# Mutating an antibody Fv against an XRE family regulator

The target was an XRE family transcriptional regulator from Phyllobacteriaceae, or possibly one domain of it, and the binder was an antibody Fv.

Target sequence: MTQHSPRSSAPKSNPMTPATYEDLDVEAIKAVAAGNASESQQKRAIGWIVHKAAMTHDEPFVPGQPDVTAHLTGRMNVGRQILKLVNVPIHLLTKTERKS

Starting design: VH: EVKLHQSGAELVNPGASVKISCKAPGYTFTNEKIEWVKQRPGHGLEWIGEINPKKGITNYNEKFKDKATFTADTSSNTAYMQLSSLTSDDSAVYYCAKDDIAYWGQGTTVTVSS VL: DIELTQSPSSMYASLGERVTITCKASQDIDYNLNWFQQKPGKSPKTLIYHTVFLKDGVPSRFSGSGSGQDYSLIISSLEFEDMGIYYCLQFRKSPWTFGGGTKLELK

Modelled complex:
């Protein structure tokens, strides 16, 4: 077990605290926004959004602070929705009209 | 889907060199990194290193720094790995891969004769 | 170097069974982990990237989870085509390293 600070502890005191990032996260997000990201950068960008920005895997409950809990839960829900869409199998997608 | 096509199997003498190619048709090499991986029976998978053809930057696993040399030809979308001073320990299947080892070539078997 | 320890090294499982394969890193790899399947005589095939994202074309019975140093690949209902060797890879820190593999065999 590493001795690092607890995950996402700052948002539990202030839920508006920005997610941490590294230089490669910034580069990936910028490249996606500009429409010229490599496949590696695209995967890094979606990973940062789901894992870090949305705190999708973190426990959102903060005892005694229902407003903070609600904020963190809403943040997490965005990540859960994105992850769901990423993992939908392509072959289940259709734009064609219904067939008899 | 992106397909990486590698050059064919090599049977070589100890002390010789071999150059393995990895081609990604229909893909612009200059924006992506190419990874190289070694697989021997009983020894698992080993990352040899990578090349970024656009930036001309290579990064080698220290274990392979004196064994492998990466180059690329962006006009032909082909990456190369040269293995030098071959010994029996270099007999393995070598793979190229791209995008943080998310897409794999078919592998190139190198056999160093005894 | 970051060491990845896969468990178990081999296992037998029955069709329809839920299978869990673990990968433990010697330090925090911050979701930078991919899972691969390799069948005899074939190159590895990527199943999951960045811990949780299913690669397109991979059956939905495969999933990944984990954080920090502890990661898992899960097959919800084993099928015959799932036999092979499974590997994890960390790409947090150079040199990138693979787990030792988990051989999955039909009981």
């Amino acid at each position: 077990m590493t001795q690092h600070s607890p995950r996402s502890s700052a948002p539990k005191s202030n839920p508006m605290t920005p997610a941490t990032y590294e230089d490669l996260d910034v580069e990936a997000i910028k490249a996606v926004a500009a429409g010229n990201a490599s496949e590696s950068q695209q995967k890094r960008a979606i990973g940062w959004i789901v894992h870090k920005a949305a705190m999708t895997h973190d426990e959102p409950f903060v005892p005694g602070q229902p407003d903070v809990t609600a904020h963190l839960t809403g943040r997490m829900n965005v990540g859960r929705q994105i992850l769901k869409l990423v993992n939908v199998p392509i072959h289940l997608l259709t734009k064609t009209e219904r067939k008899s | 889907e992106v397909k990486l096509h590698q050059s064919g199997a090599e049977l070589v003498n100890p002390g010789a060199s071999v150059k393995i190619s990895c081609k990604a048709p229909g893909y612009t090499f200059t924006n992506e990194k190419i990874e190289w991986v070694k697989q021997r029976p009983g020894h698992g998978l080993e990352w040899i290193g990578e090349i970024n053809p656009k930036k001309g930057i290579t990064n080698y696993n220290e274990k392979f720094k004196d064994k492998a040399t990466f180059t690329a030809d962006t006009s032909s979308n082909t990456a190369y790995m040269q293995l030098s001073s071959l010994t029996s320990d270099d007999s393995a299947v070598y793979y190229c891969a791209k995008d943080d080892i998310a897409y794999w070539g078919q592998g190139t078997t190198v056999t160093v004769s005894s | 170097d970051i060491e990845l320890t896969q468990s178990p090294s081999s296992m037998y499982a029955s069709l329809g069974e839920r299978v869990t394969i673990t990968c433990k890193a010697s330090q925090d790899i911050d979701y930078n982990l991919n899972w691969f399947q390799q069948k005899p005589g074939k190159s590895p095939k990527t199943l999951i990237y960045h811990t949780v994202f299913l690669k397109d074309g991979v059956p939905s019975r495969f999933s990944g989870s984990g954080s920090g140093q502890d990661y898992s690949l899960i097959i919800s209902s084993l099928e015959f085509e799932d036999m092979g060797i499974y590997y994890c890879l960390q790409f947090r820190k150079s040199p990138w390293t693979f787990g030792g593999g988990t051989k999955l065999e039909l009981k």

The site was mostly helical. One stretch of the target ran from Glu39 and Ser40 through Lys43 and Arg44 to His51 and Lys52, and another supplied Leu83, Val86, Asn87 and Ile90. Loops added residues such as Glu22, Ser38 and His57.

Residues are numbered sequentially along each chain, not by an antibody convention. Every structure and every change in binding here was computed, and none was measured.

## Heavy-chain Asp99His

Heavy-chain Asp99, in CDR-H3, lay against the target's Glu39, putting two negative charges close together. Carrying Asp99His, the binder was predicted to bind about as well as the starting design, which was retained. The histidine rested on target Ser40 instead. Relieving the repulsion apparently gained little, or cost as much as it gained.

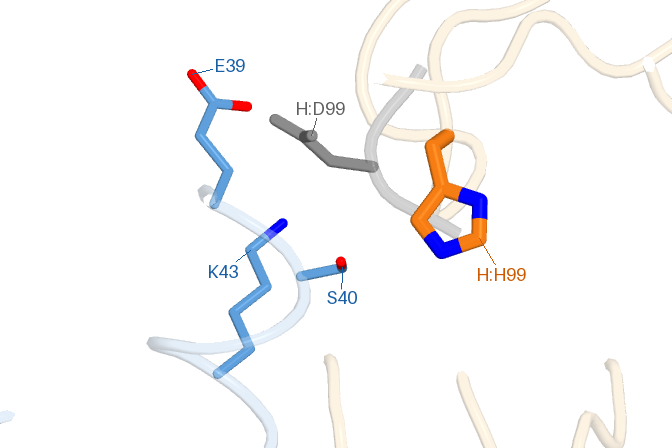
Heavy-chain Asp99His, with the old side chain in gray, the new one in orange, and target Glu39, Ser40 and Lys43 in blue. In every panel, a dashed line is a polar contact in that particular model; a bond that most other predictions lack is treated as absent in the text.

## Heavy-chain Asp100Leu

The neighboring heavy-chain Asp100 only grazed target Ser40. Per the model, binding after Asp100Leu fell far below that of the starting design, and the variant could not be placed reliably on the target. So slight a contact does not explain the loss, though the aspartate may have helped shape CDR-H3.

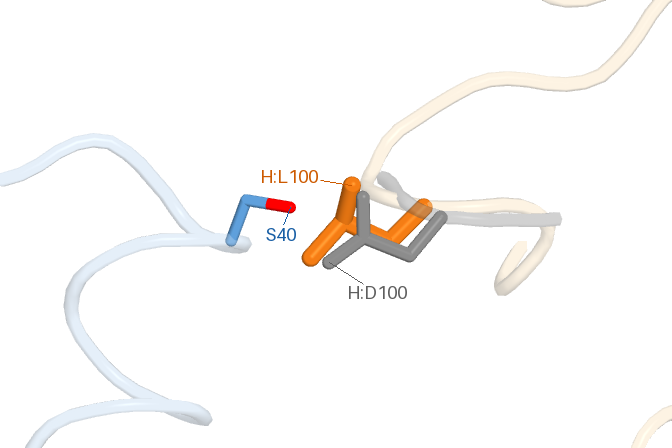
Heavy-chain Asp100Leu, laid onto the earlier design's pose, with target Ser40.

## Light-chain Val52Pro

Light-chain Val52, in CDR-L2, nestled against target His51, His57 and Leu83, while its backbone hydrogen-bonded to Asn87. The prediction placed Val52Pro far below the starting design. No dependable binding arrangement emerged. Proline lacks an amide hydrogen and restricts the backbone, so it probably disturbed a loop that met the target with both main chain and side chain.

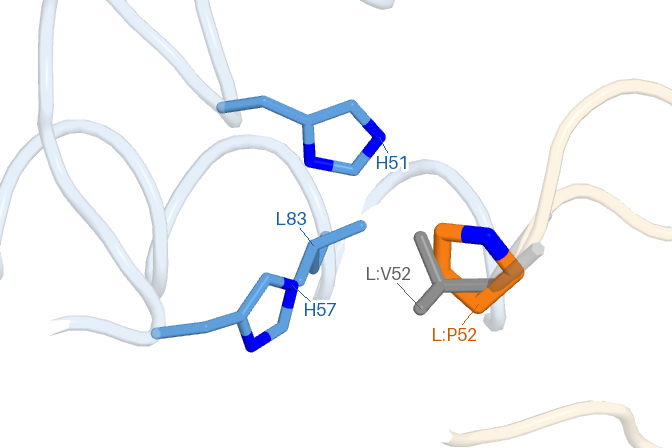
Light-chain Val52Pro beside target His51, His57 and Leu83.

## Heavy-chain Asp100Ser and light-chain Asp30Gly

This variant paired heavy-chain Asp100Ser, at the fringe of target Ser40, with light-chain Asp30Gly in CDR-L1. Asp30 formed a salt bridge with target Lys52, although it also sat near the acidic Glu22. Carrying both mutations, the binder was severely impaired in predicted binding relative to the starting design, and its position was uncertain. The missing salt bridge, a more flexible CDR-L1 or the change in CDR-H3 could each have been responsible.

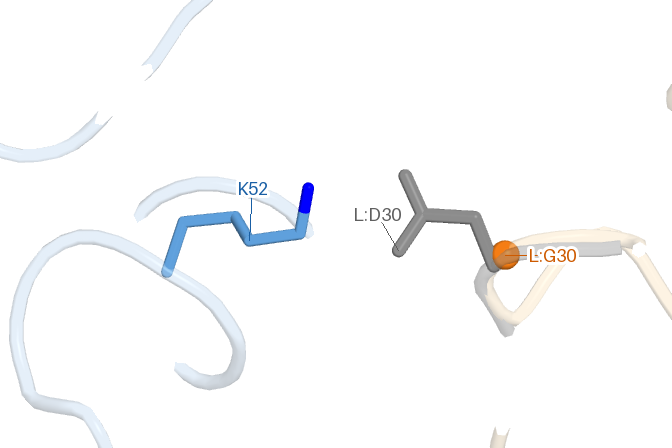
Light-chain Asp30Gly, superimposed on the earlier design's pose, with target Lys52.

## Heavy-chain Asp100Tyr

Heavy-chain Asp100Tyr put an aromatic ring where the aspartate had brushed target Ser40. Modelled binding moved sharply downward from the starting design, leaving no trustworthy pose. Together with the leucine result, this suggested that the position needed either a compact side chain or the carboxylate itself.

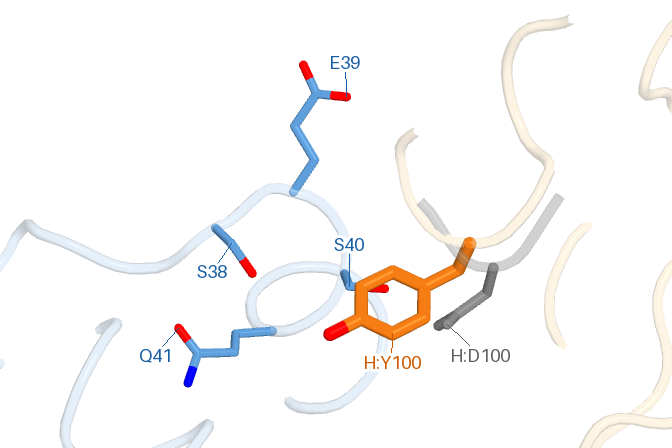
Heavy-chain Asp100Tyr, laid onto the earlier design's pose, with target Ser38, Glu39, Ser40 and Gln41.

## Light-chain Phe53Gly

Light-chain Phe53, in CDR-L2, covered a largely hydrophobic patch made by target Ile46, Gly47, Val50, His51, Leu83 and Val86. The calculation put Phe53Gly far beneath the starting design and gave no convincing complex. Target Gly47, having no side chain, leaves room for a ring to lie close to the helix. Removing that ring probably emptied the hollow and loosened the loop as well.

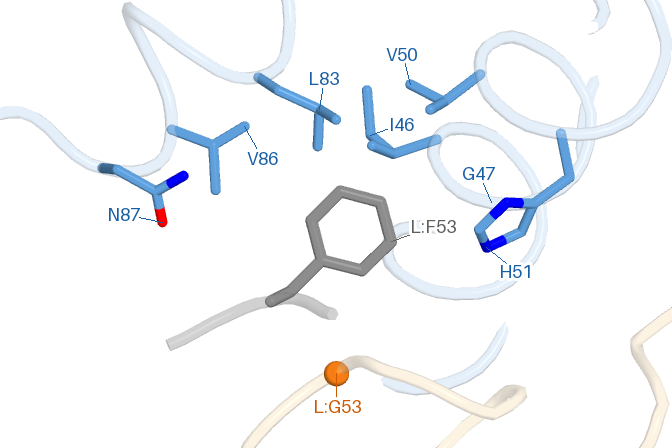
Light-chain Phe53Gly among target Ile46, Gly47, Val50, His51, Leu83, Val86 and Asn87.

## Light-chain Asn32Phe

Light-chain Asn32, in CDR-L1, had no lasting contact with the target. With Asn32Phe, the binder improved in predicted binding over the starting design. The new ring lay against target Arg44. Arginine offers an aliphatic stem and a flat, charged tip, both good partners for an aromatic face, so added packing and perhaps a cation–π interaction were the likely reasons. This variant became the best design so far, and Phe32 was carried forward.

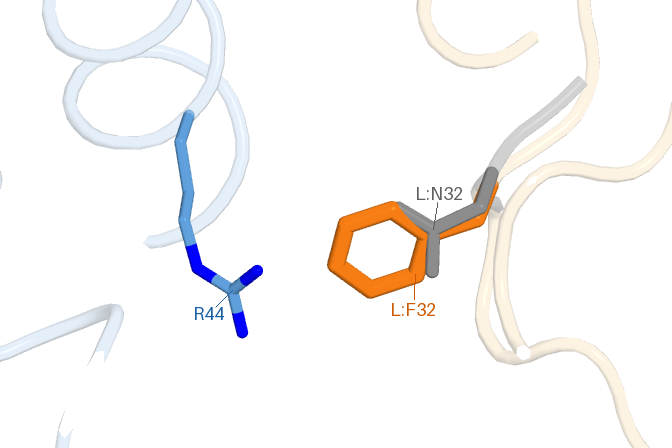
Light-chain Asn32Phe with target Arg44.

## Heavy-chain Asp99Tyr and light-chain Phe53Tyr

Heavy-chain Asp99Tyr replaced the acid beside target Glu39, while light-chain Phe53Tyr added a hydroxyl to the ring on the target's hydrophobic patch. In the model, binding dropped steeply from the best design so far, and the pose became unreliable. Burying a hydroxyl among nonpolar residues is costly and could account for this, but the bulk added at heavy-chain position 99 could not be excluded.

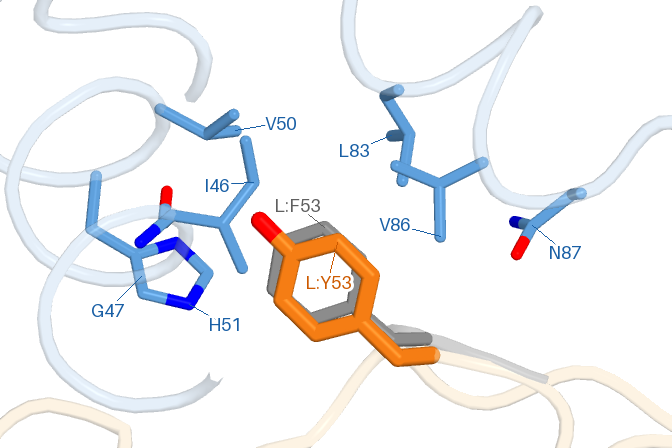
Light-chain Phe53Tyr, overlaid on the earlier design's pose, with target Ile46, Gly47, Val50, His51, Leu83, Val86 and Asn87.

## Heavy-chain Asp99Glu

Heavy-chain Asp99Glu lengthened the acid that lay against target Glu39. The prediction placed it roughly level with the best design so far, and it was not kept. The glutamate hydrogen-bonded to the backbone of target Ser40 but remained near Glu39. The new bond may only have paid for ordering a more flexible side chain.

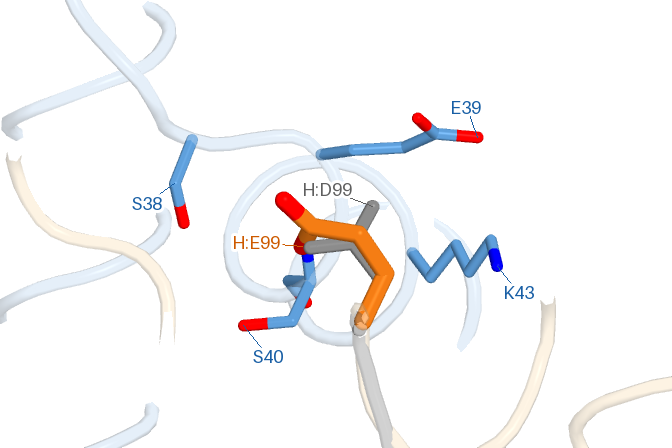
Heavy-chain Asp99Glu with target Ser38, Glu39, Ser40 and Lys43.

## Light-chain Phe53Ile and Arg92Lys

Two light-chain mutations came together, Phe53Ile over the hydrophobic patch and Arg92Lys in CDR-L3. Arg92 made a salt bridge with target Glu22 while lying near target Arg44. Carrying the pair, the binder was expected to bind far more weakly than the best design so far, and no clear pose was found. Preserving hydrophobicity and charge was evidently not enough. The flat ring, the arginine's reach or both may have mattered.

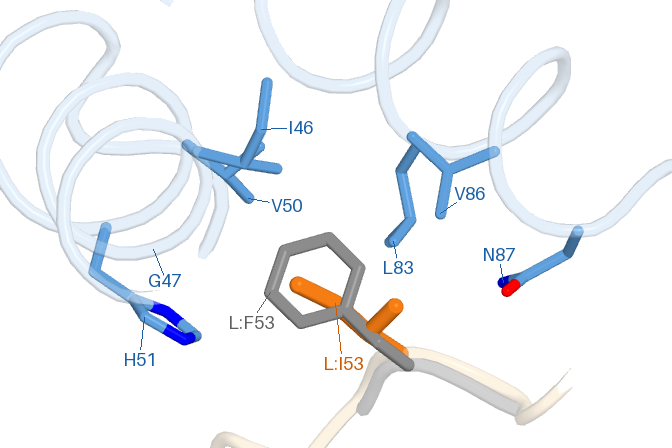
Light-chain Phe53Ile among target Ile46, Gly47, Val50, His51, Leu83, Val86 and Asn87.

## Heavy-chain Asp99Arg

Heavy-chain Asp99Arg reversed the charge next to target Glu39. Per the model, binding moved downward from the best design so far. The arginine formed no salt bridge and merely skimmed target Ser40, although heavy-chain Glu32 gained hydrogen bonds to target Ser38 and Ser40. These contacts do not readily explain the decline. Perhaps the long cation was hard to accommodate without a partner.

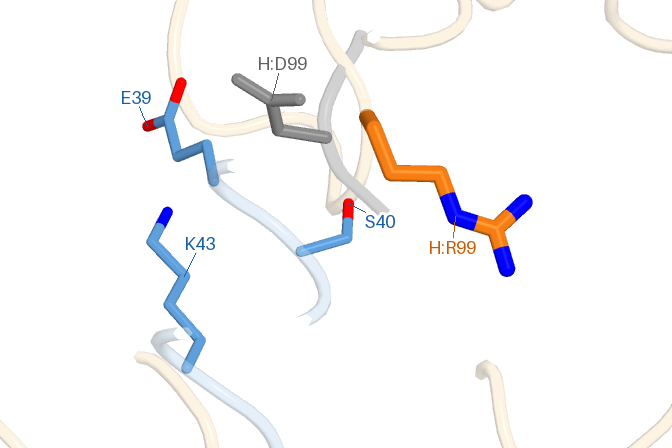
Heavy-chain Asp99Arg with target Glu39, Ser40 and Lys43.

## Heavy-chain Ala102Asn and light-chain Lys55Glu

Heavy-chain Ala102, in CDR-H3, just reached target Lys43, and light-chain Lys55, in CDR-L2, made no consistent contact. The calculation placed Ala102Asn with Lys55Glu above the best design so far, and both were carried forward.

Light-chain Glu55 formed a salt bridge with target Lys43. Heavy-chain Asn102 had no stable partner on the target at this stage, and heavy-chain Asp100 lost a hydrogen bond to target Ser40. Turning a nearby positive charge into a partner for Lys43 was a plausible source of the gain, but neither mutation was tested alone.

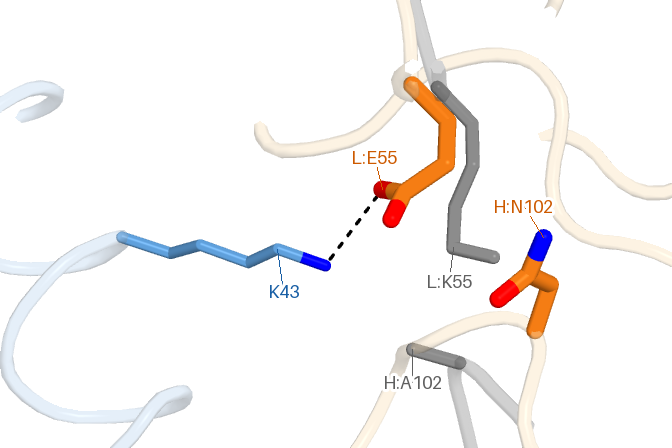
Heavy-chain Ala102Asn and light-chain Lys55Glu with target Lys43.

## Heavy-chain Tyr103His

Heavy-chain Tyr103, at the end of CDR-H3, leaned on target Glu39. Carrying Tyr103His, the binder surpassed the best design so far in predicted binding, and the mutation was kept. Histidine preserved the packing and added a hydrogen bond to Glu39. The smaller ring probably presented a donor where the carboxylate could use it.

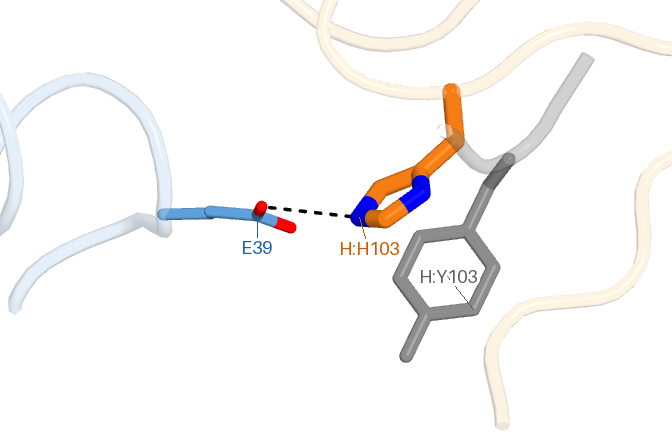
Heavy-chain Tyr103His with target Glu39.

## Light-chain Arg92Gln

Light-chain Arg92Gln neutralized the residue that paired with target Glu22 and sat close to target Arg44. Computed binding declined relative to the best design so far. Glutamine found no lasting contact, which suggested that the attraction to Glu22 had outweighed any repulsion from Arg44.

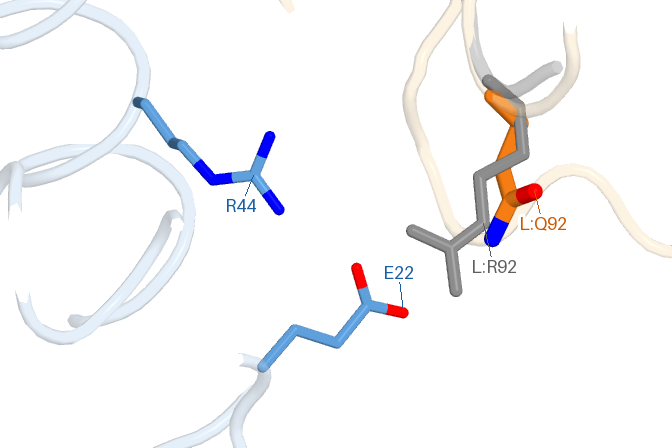
Light-chain Arg92Gln with target Glu22 and Arg44.

## Heavy-chain Asp99Glu in a new background

Heavy-chain Asp99 now rested on target Ser40 rather than Glu39. The prediction again put Asp99Glu about level with the best design so far, so aspartate stayed. The glutamate also lay against Ser40 and hydrogen-bonded to it through its own backbone, while light-chain Phe53 lost contact with target His51. These small changes may have cancelled out.

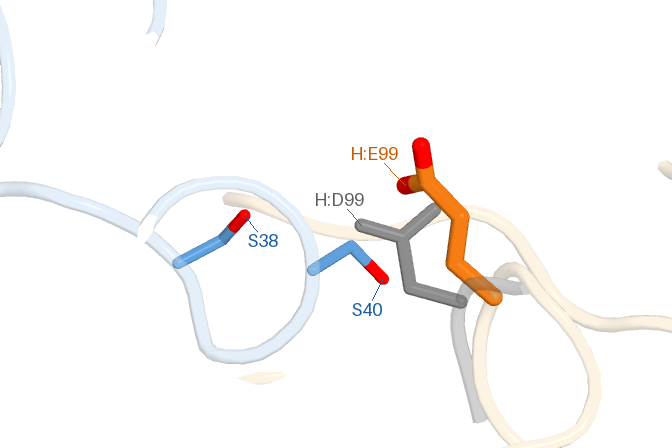
Heavy-chain Asp99Glu with target Ser38 and Ser40.

## Heavy-chain Glu32Leu

Heavy-chain Glu32, in CDR-H1, touched target Ser38 and hydrogen-bonded to the backbone of target Glu39, despite their like charges. With Glu32Leu, predicted binding was greatly impaired compared with the best design so far. Leucine did not engage the target, and heavy-chain Asp99 was again close to the charge of Glu39. The carboxylate had probably been satisfying an exposed backbone amide near the start of the target helix, which a hydrocarbon cannot do.

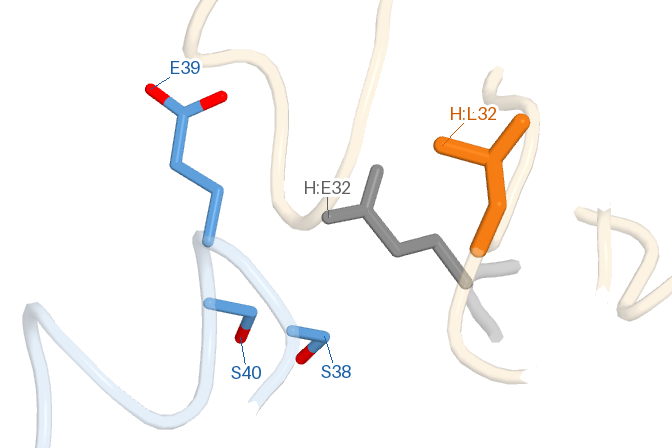
Heavy-chain Glu32Leu with target Ser38, Glu39 and Ser40.

## Light-chain Tyr31Gln

Light-chain Tyr31, in CDR-L1, lay against target His51 and His57. Per the model, Tyr31Gln lowered binding relative to the best design so far. Glutamine touched and hydrogen-bonded to His51 but no longer reached His57, and heavy-chain Asp99 gained a hydrogen bond to the backbone of target Ser40. A broad ring spanning both histidines appeared to be worth more than these polar additions.

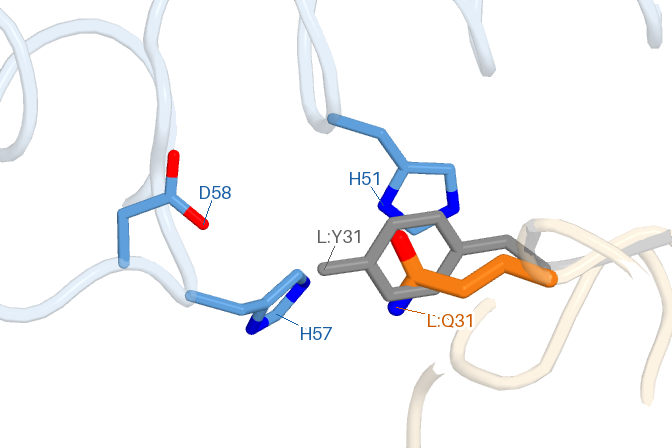
Light-chain Tyr31Gln with target His51, His57 and Asp58.

## The final design

The best design overall carried light-chain Asn32Phe and Lys55Glu with heavy-chain Ala102Asn and Tyr103His.

Final sequence: VH: EVKLHQSGAELVNPGASVKISCKAPGYTFTNEKIEWVKQRPGHGLEWIGEINPKKGITNYNEKFKDKATFTADTSSNTAYMQLSSLTSDDSAVYYCAKDDINHWGQGTTVTVSS VL: DIELTQSPSSMYASLGERVTITCKASQDIDYFLNWFQQKPGKSPKTLIYHTVFLEDGVPSRFSGSGSGQDYSLIISSLEFEDMGIYYCLQFRKSPWTFGGGTKLELK

It was predicted to bind far better than the starting design, and its interface was modelled with confidence. In that model, target Lys43 had both the salt bridge from light-chain Glu55 and a hydrogen bond from heavy-chain Asn102, although Glu55 also came near target Glu39. Heavy-chain Tyr27 hydrogen-bonded to the backbone of target Ala37.

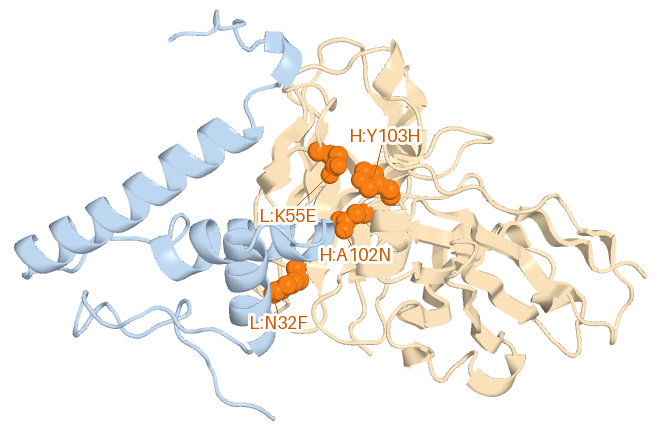
The final complex, with the target in pale blue, the binder in pale orange, and side chains that differ from the start as orange spheres.

## What this target wants from a binder

On the light chain, the predictions favored Val52 and Phe53 over the target's hydrophobic patch, with aromatic rings at position 31 for target His51 and His57 and at position 32 for target Arg44. Around these, the favored design matched charges, pairing light-chain Arg92 with target Glu22, Asp30 with Lys52, and Glu55 with Lys43. Only the first pairing was probed by a single mutation.

On the heavy chain, they favored polar partners for target Glu39: Glu32 for its backbone and His103 for a further hydrogen bond, alongside the salt bridge from Lys98, which was never varied. Heavy-chain Asp100 was best left alone despite its modest contact, whereas position 99 accepted histidine or glutamate without benefit.

The predictions argued against proline at light-chain 52, glycine at light-chain 53, and glutamine at light-chain 31 or 92. On the heavy chain, they disfavored leucine at 32, arginine at 99 and bulky residues at 100. Above all, they discouraged removing a charged side chain merely because a like charge lay nearby, when that side chain was also making a salt bridge or a backbone hydrogen bond.